Student: A tryptophan in one of the target's loops catches my eye, with several binder side chains gathered around it. The target is a TniQ family protein from Streptomyces, possibly just one domain of it, and the binder is a 90-residue minibinder.

Target: MPAAQAPLPRSLEPLPEESLPGFLLRLTHRLDLTPHQLARRVTLIPPDDPHARVSAAHLLMMQSARLNAFAEVTRMAPADADALTLRPYADRYPALARALVRPGSIPRPRRLSQPWLLVNHSRYCPACLAGDGTPIQNRHGGPWKRQWRLAVVFACLDHWTFLRSECPRCRLPALSGRTGGPLALLPAANAPRLHPAQCRNWLDGSGKREVCGHRLDGAEPAPCGPHP

Starting design: SRRERISRKVEKRLEAVKKNVIEKLKKEDDFDDEDLKEVYEFFKALKQHILRLLRRYLRRREAAGGEINDEDLDAFIEPFIKHVLENAFR

Folding the sequences together gives this model.
């Protein structure tokens, strides 16, 4: 169970349709924290485990006690915290509803890896990540939208583009929590001061790791068809 | 009507894709009947999303004075299907 934590000195208001991973990345940028430091402070991982990672099960829902603790620390209503997950989409997608509704249980890891339900990484719209021109988005980036993890979602209707899957520089999947173990909510790279639109894959090929860092909000769009 | 023709083209393409996807998934040892039902639900939802996007696109084209022939329609439908498959079933 998460320990009681003091509210953060500053927070952010969730953006429309924003995912939990996207919100956390923007908040790390605002607070100048690493993803692990933030995850501890917002009660998503134990305070005493330096290797803990947030489970990707939180994409689907947060359990009530954890939801309430998270909402209190981040200074938002519990309903707003719940809206960072895919739970509000359950009415629309029966497979998602089945993944959420089990008496006395949390979403099972098998459901997180079913390709007709969830993609193992987030896709993205570069224009959405660039922001809407408001000061807060100019500074801390636009939304990684929660529906971009749904297999059935393939396009951004706001910008009339197909969602992109990979970083154009490193050619690895964007915003992926894949490692050798269970799927995590956030990428393994634990660096502070990365902009939320920066690729967090490692450029691994030696004993010295370097984060890709390529800005995904500048990637070429993939238009859904000929311009009208 | 053109809208009926579009729906039939999308349905035909998705049916062929669905068969191929299911054949590949059945090779997995743990693919069961509940999974199959969910794959059918996925393709049903996908069809509705594609049709919604195509109808919006066609309305915008018509408002701009454009015409859509069958070659343009195929060029429009195929990238949607290809992109979805690359993102969902890579």
């Amino acid at each position: 169970m998460p320990a009681a934590q003091a509210p953060l000195p500053r927070s952010l208001e969730p953006l429309p349709e924003e995912s939990l991973p996207g919100f956390l990345l923007r908040l790390t940028h605002r607070l100048d924290l690493t993803p692990h430091q933030l995850a501890r402070r917002v009660t998503l991982i134990p305070p005493d485990d330096p290797h803990a990672r947030v489970s990707a099960a939180h994409l689907l829902m947060m359990q009530s006690a954890r939801l309430n603790a998270f909402a209190e620390v981040t200074r938002m209503a519990p309903a707003d915290a719940d809206a960072l997950t895919l739970r509000p989409y359950a009415d629309r997608y029966p497979a998602l509803a089945r993944a959420l509704v089990r008496p006395g249980s949390i979403p099972r890891p098998r459901r997180l890896s079913q390709p007709w339900l969830l993609v193992n990484h987030s896709r993205y719209c570069p224009a959405c990540l660039a922001g809407d021109g408001t000061p807060i988005q100019n500074r801390h980036g636009g939304p990684w939208k929660r529906q971009w993890r749904l297999a059935v979602v393939f396009a951004c209707l706001d910008h009339w583009t197909f969602l992109r899957s990979e970083c154009p520089r490193c050619r690895l999947p964007a915003l992926s929590g894949r490692t050798g173990g269970p799927l995590a909510l956030l990428p393994a790279a634990n660096a502070p001061r990365l902009h939320p639109a920066q690729c967090r894959n490692w450029l691994d090929g030696s004993g010295k790791r370097e984060v890709c860092g390529h800005r995904l909000d500048g990637a070429e769009p993939a238009p859904c068809g000929p311009h009208p | 009507s053109r809208r009926e023709r579009i729906s039939r083209k999308v349905e035909k393409r998705l049916e062929a894709v669905k068969k191929n996807v299911i054949e590949k998934l059945k090779k997995e040892d743990d693919f069961d009947d509940e999974d199959l039902k969910e794959v059918y639900e996925f393709f049903k939802a996908l069809k509705q999303h594609i049709l919604r996007l195509l109808r919006r696109y066609l309305r915008r084209r018509e408002a701009a004075g454009g015409e859509i022939n069958d070659e343009d329609l195929d060029a429009f439908i195929e990238p949607f299907i290809k992109h979805v498959l690359e993102n969902a079933f890579r």

Tutor: That is the target's W116. The binder's second helix runs past it and on toward the target's F154 and W160, with the third helix alongside. All structures here are computed, and each effect is judged from how a predicted interface rates, with nothing measured in a lab. We compare each variant with the best design so far.

Student: What does E38H do, in the binder's second helix?

Tutor: It is predicted to diminish binding. E38 forms salt bridges with the target's R98 and R111 and a hydrogen bond to W116. Histidine still rests against A95 and W116 but makes none of those polar links, probably because it is shorter and mostly uncharged. E38 stays.

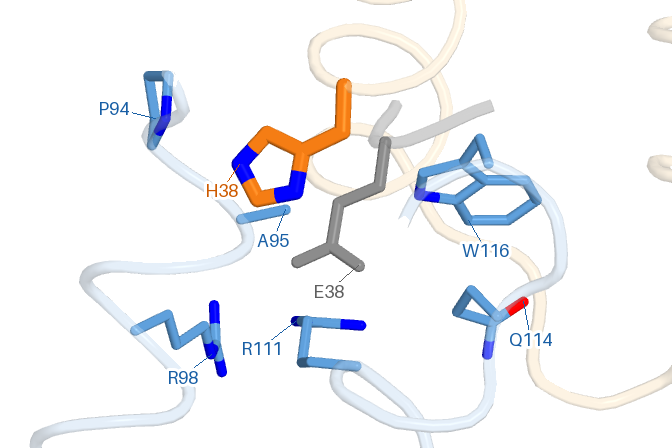
E38H beside the target's A95, R98, R111 and W116, with the old side chain gray, the new one orange and target residues blue. Each close-up shows one of several predicted models, with close polar atoms joined by dashes; the discussion ignores those that don't recur across predictions.

Student: And F42N, a turn further along?

Tutor: Predicted affinity decreases sharply. F42 lies against the target's W116, A151 and V152, and with asparagine the binder can no longer be placed reliably. A small polar amide is presumably a poor substitute for a ring on this hydrophobic patch.

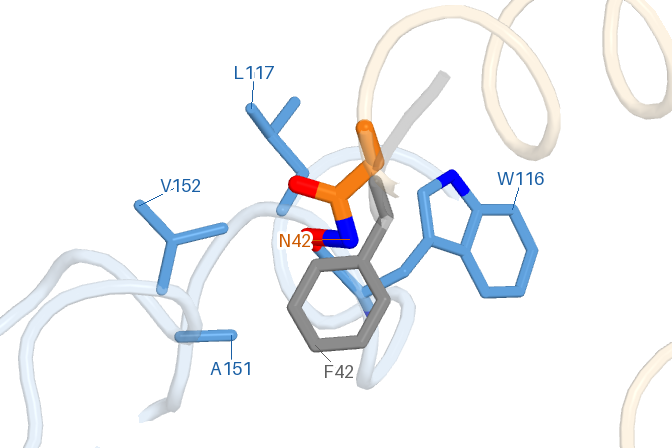
F42N with the target's W116, A151 and V152.

Student: What about F76Q, in the third helix?

Tutor: Predicted binding is improved, and Q76 is carried forward. The phenylalanine touches the target's G225, whereas the glutamine has no consistent partner. Nearby, the binder's F80 gains contact with the target's W160, and its H83 hydrogen bonds to the backbone of C224. The gain may come from the helix settling differently, since the new side chain's own contacts don't explain it.

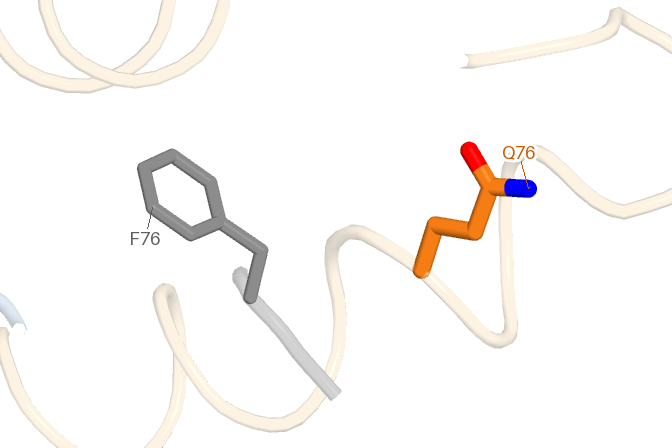
F76Q, with the old binder superimposed on the new pose and no target residue near enough to draw.

Student: How does E38H fare with Q76 in place?

Tutor: Again, predicted affinity decreases. The salt bridge to the target's R98 and the hydrogen bond to W116 disappear, leaving histidine touching only A95. Seeing this in both backgrounds strengthens the case for glutamate.

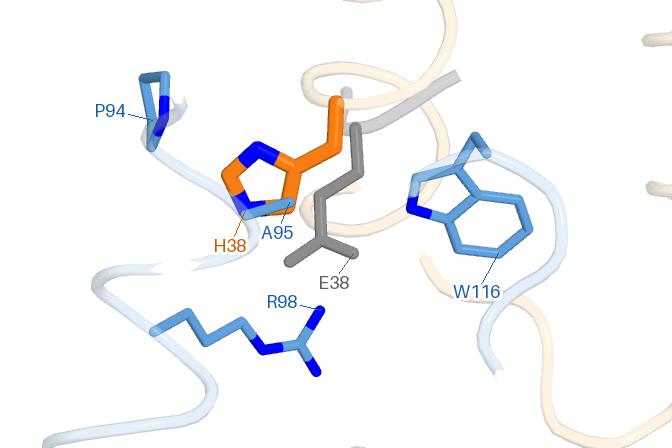
E38H in the Q76 design, near the target's P94, A95, R98 and W116.

Student: What happens with H49F, in the second helix?

Tutor: This swap is predicted to boost binding, so it joins Q76 in the best design so far. H49 hydrogen bonds to the target's Y93 and touches V152 and F154. Phenylalanine gives up that bond and lies along V153, F154, A155 and L157. Covering this nonpolar stretch seems to be worth more than the polar link.

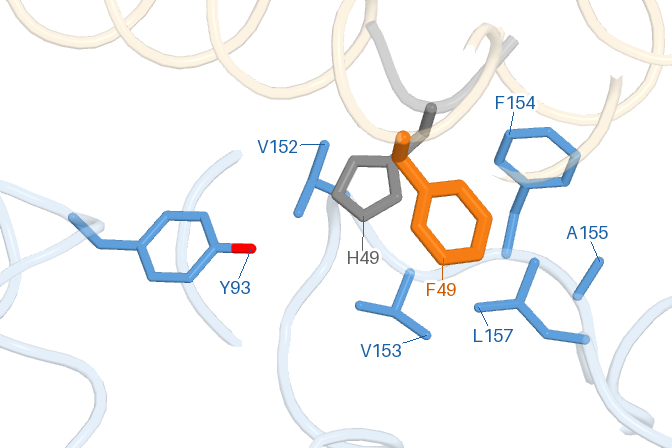
H49F with the target's Y93, V152 to A155, and L157.

Student: And F42K?

Tutor: Predicted binding is greatly reduced, and no dependable pose emerges. Lysine has a longer hydrocarbon stem than asparagine, but it would bring a charge to the spot where F42 meets the target's W116, A151 and V152. Both results suggest that this patch tolerates polar groups poorly.

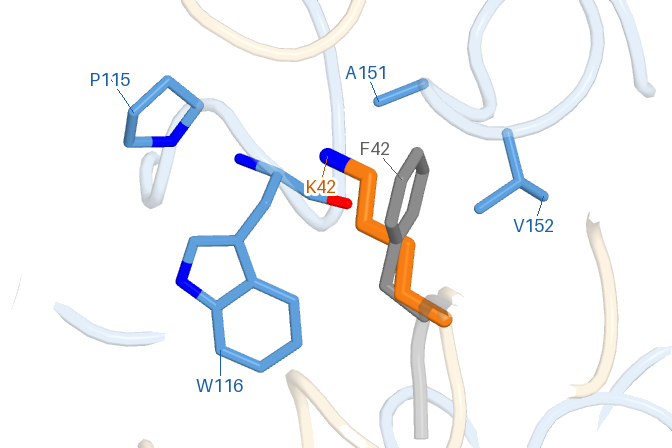
F42K with the target's P115, W116, A151 and V152.

Student: Suppose D35M, R52W and A88E come together.

Tutor: The combination is predicted to diminish binding. D35 has salt bridges to the target's R110 and R111, while methionine only grazes R110 and W116. W52 touches the target's L157 as R52 does, and removes a positive charge near R92. E88 gains a salt bridge to the target's R123. Losing the aspartate is a plausible cost, though the swaps can't be judged separately. None is kept.

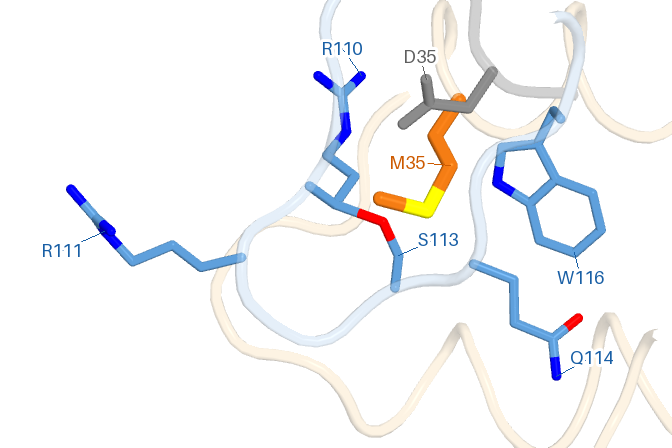
D35M near the target's R110, R111 and W116.

Student: What about Q76F, which restores the original residue?

Tutor: Predicted binding is essentially unchanged. In this background Q76 hydrogen bonds to the backbone of the target's C224, and phenylalanine trades that for contact with W160, G225 and P226. Q76 stays, but its earlier advantage doesn't reappear with F49 present, so glutamine looks optional.

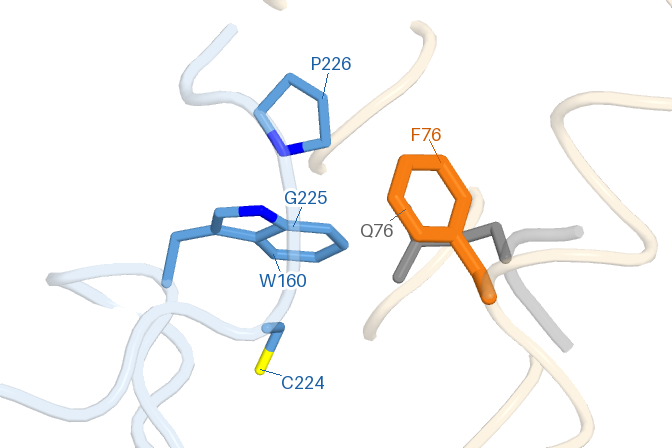
Q76F with the target's W160, C224, G225 and P226.

Student: How about R56W, R60T and F89Y?

Tutor: Together they make predicted affinity decrease. W56 keeps the arginine's hydrogen bond to the backbone of the target's L157, but cannot form its salt bridge with D158. The shorter T60 still reaches the target's P228 but loses W160. In the binder's tail, Y89 lacks the steady contact that F89 has with W116. Any of these losses could contribute.

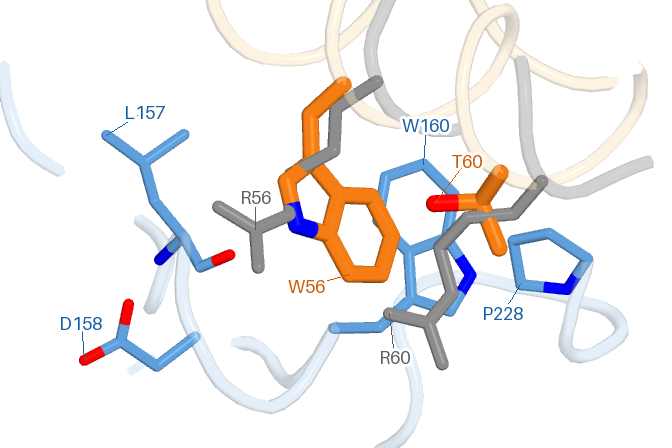
R56W and R60T with the target's L157, D158, W160 and P228.

Student: And A64I, toward the end of the second helix?

Tutor: There is no real change in predicted binding. Alanine and isoleucine both just brush the target's P228, so the extra bulk seems to find little to cover at this edge. A64 remains.

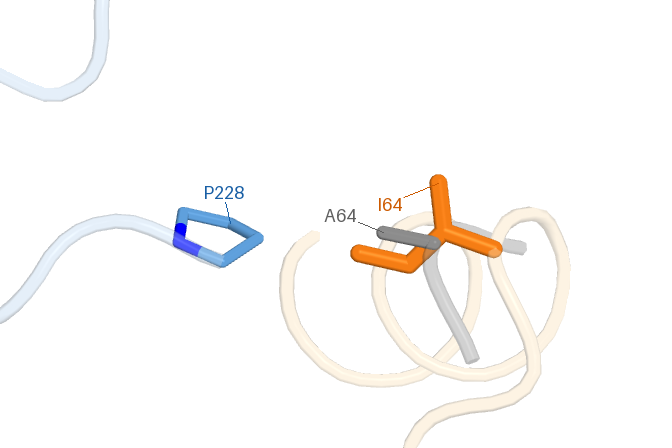
A64I beside the target's P228.

Student: What does Y57W do?

Tutor: Predicted affinity holds about level. Either ring leans on the target's W160, and the larger one finds no new partner. The design keeps its tyrosine.

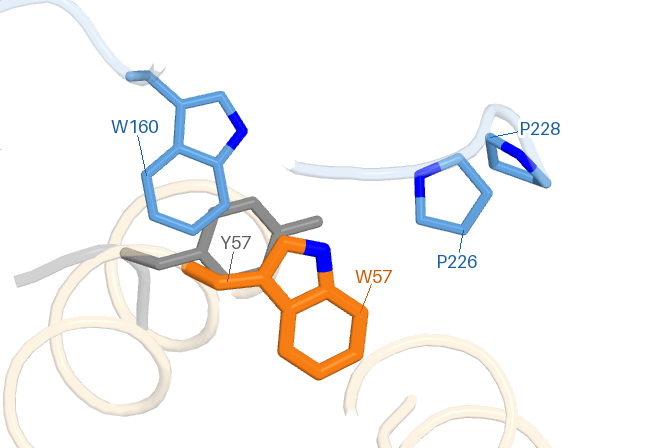
Y57W with the target's W160, P226 and P228.

Student: What comes of E34P, K37E and R61Y?

Tutor: Predicted binding is reduced. E37 replaces a positive charge beside the target's R98 with a salt bridge, but P34 loses the glutamate's own bridge to that arginine, and Y61 makes weaker contact with P228 than R61 does. The binder's F31 and D35 also come away from W116. Proline lacks a backbone NH and may disturb the start of the helix, although this variant doesn't isolate that effect.

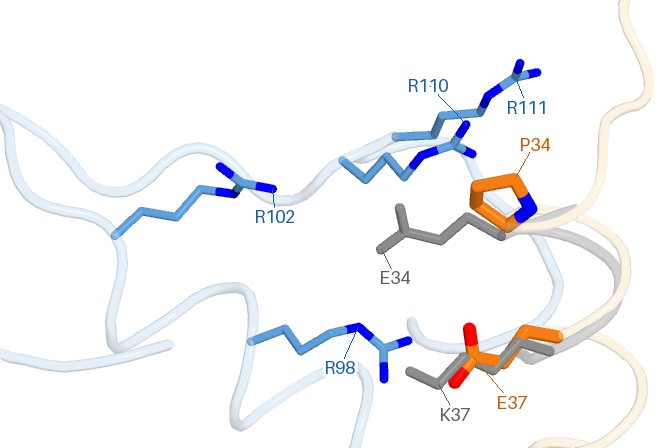
E34P and K37E among the target's R98, R102, R110 and R111.

Student: And D30A, F31W and E34L, around the loop leading into that helix?

Tutor: This set is predicted to diminish binding severely. Beforehand, D30 has a backbone hydrogen bond with the target's R110, F31 touches W116, and E34 pairs with R98. Afterward the pose is too uncertain to read contacts from. Removing acids beside an arginine-rich surface could be responsible, as could crowding from the larger ring.

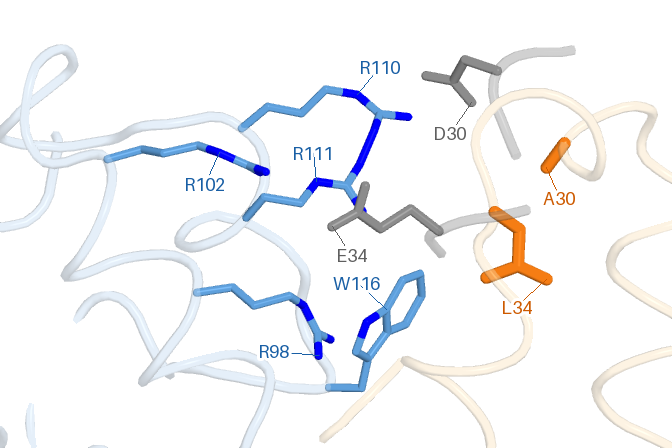
E34L and D30A near the target's R98, R110, R111 and W116, with the variant overlaid on the earlier design's pose.

Student: What about L25K in the first helix, with F42M and Y57E?

Tutor: Predicted affinity decreases steeply. K25 still touches the target's W116, but puts a charge where leucine was. M42 retains W116 and V152 while losing A151, and E57 hardly reaches W160. The binder's D35 also loses its salt bridge to R110. Nonpolar contact appears to suffer at both tryptophans, so we can't blame methionine alone.

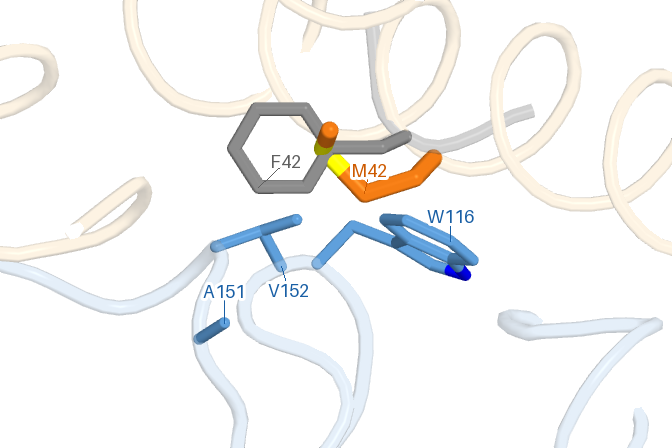
F42M with the target's W116, A151 and V152.

Student: How do A45F, P79R and A88V turn out?

Tutor: Predicted affinity increases, and all of them enter the best design so far. A45 touches only the target's Y93, whereas F45 spreads across R92, Y93 and P94. P79 skims the target's F162, while R79 hydrogen bonds to the backbone of C224 and lies against G225. V88 turns alanine's glancing touch on P115 into firmer contact with P115 and A151. Larger side chains seem to fill unused space, and removing proline may help the third helix, but the credit belongs to the set.

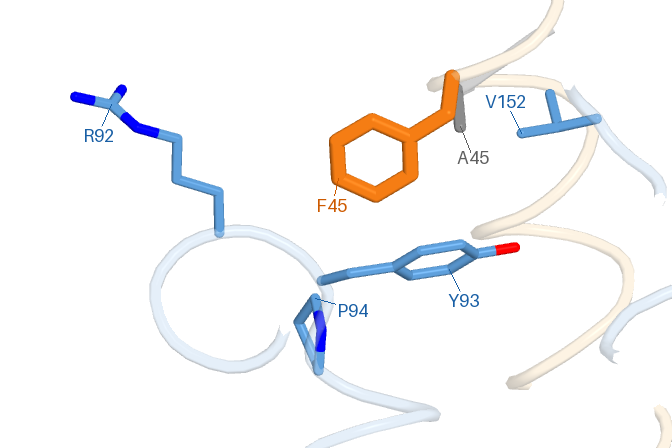
A45F with the target's R92, Y93, P94 and V152.

Student: And E41D, in the second helix?

Tutor: It leaves predicted binding much the same. Although shorter, aspartate preserves the salt bridge to the target's R98, the hydrogen bond to the backbone of A95 and the contact with P94. Either acid appears to serve, and E41 stays.

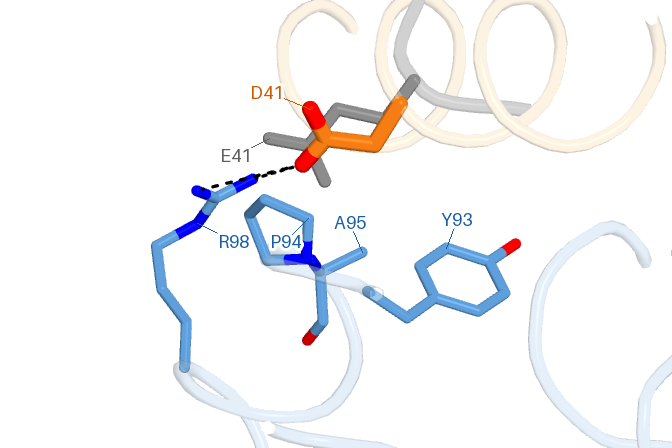
E41D with the target's Y93, P94, A95 and R98.

Student: What about L25M, D30Y and V84F?

Tutor: With these swaps, predicted binding is reduced. M25 and F84 keep their predecessors' partners, the target's W116 and F154 respectively, and Y30 reaches R111 where D30 has no regular contact. However, the binder's F31 and D35 lose touch with W116. The added bulk may unsettle that cluster, though the contacts don't reveal which swap is responsible.

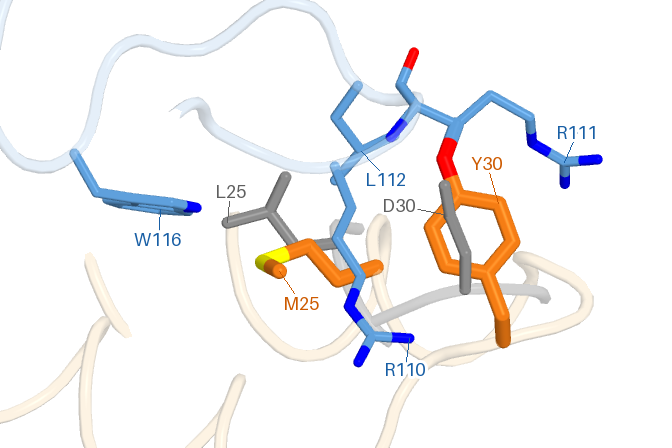
D30Y and L25M near the target's R110, R111 and W116.

Student: So which design comes out best overall?

Tutor: The one carrying A45F, H49F, F76Q, P79R and A88V. Its predicted binding is greatly improved over the start, and its interface is modelled with confidence.

Final design: SRRERISRKVEKRLEAVKKNVIEKLKKEDDFDDEDLKEVYEFFKFLKQFILRLLRRYLRRREAAGGEINDEDLDAQIERFIKHVLENVFR

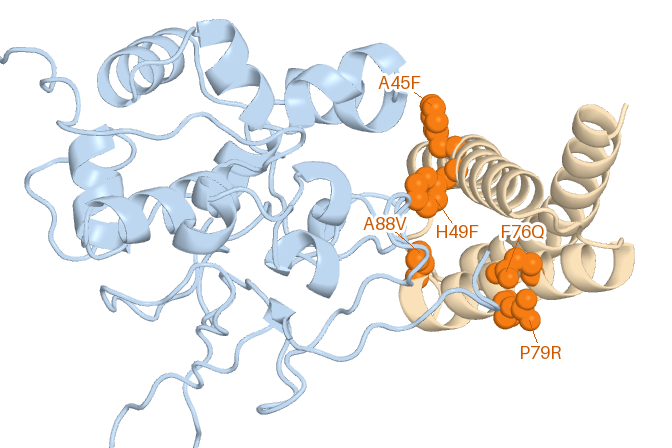
The whole final complex, with the target pale blue, the binder pale orange and side chains that differ from the start as orange spheres.

Student: What does this target want from a binder?

Tutor: The predictions favor a long hydrophobic face with well-placed charges at its edges. The clearest evidence supports phenylalanine at binder position 42, against the target's W116, A151 and V152, and at 49, along V153 to A155 and L157. The binder's L25, F31, V39 and F89 complete the cluster around W116, while L46, I50, L53, F80 and V84 surround the target's F154. F45, R79 and V88 are favored as a group.

Near the target's arginines, the predictions favor acids: glutamate at binder position 38, either acid at 41 and, less certainly, E34 and D35. Toward the other end, the binder's R56 pairs with the target's D158, position 57 takes tyrosine or tryptophan against W160, and 64 and 76 allow some latitude.

They argue against polar or charged residues at 42 and histidine at 38. On the weaker evidence of combined swaps, they also discourage stripping acids from the stretch between 30 and 35, or putting charges in place of L25 and Y57 beside the target's tryptophans.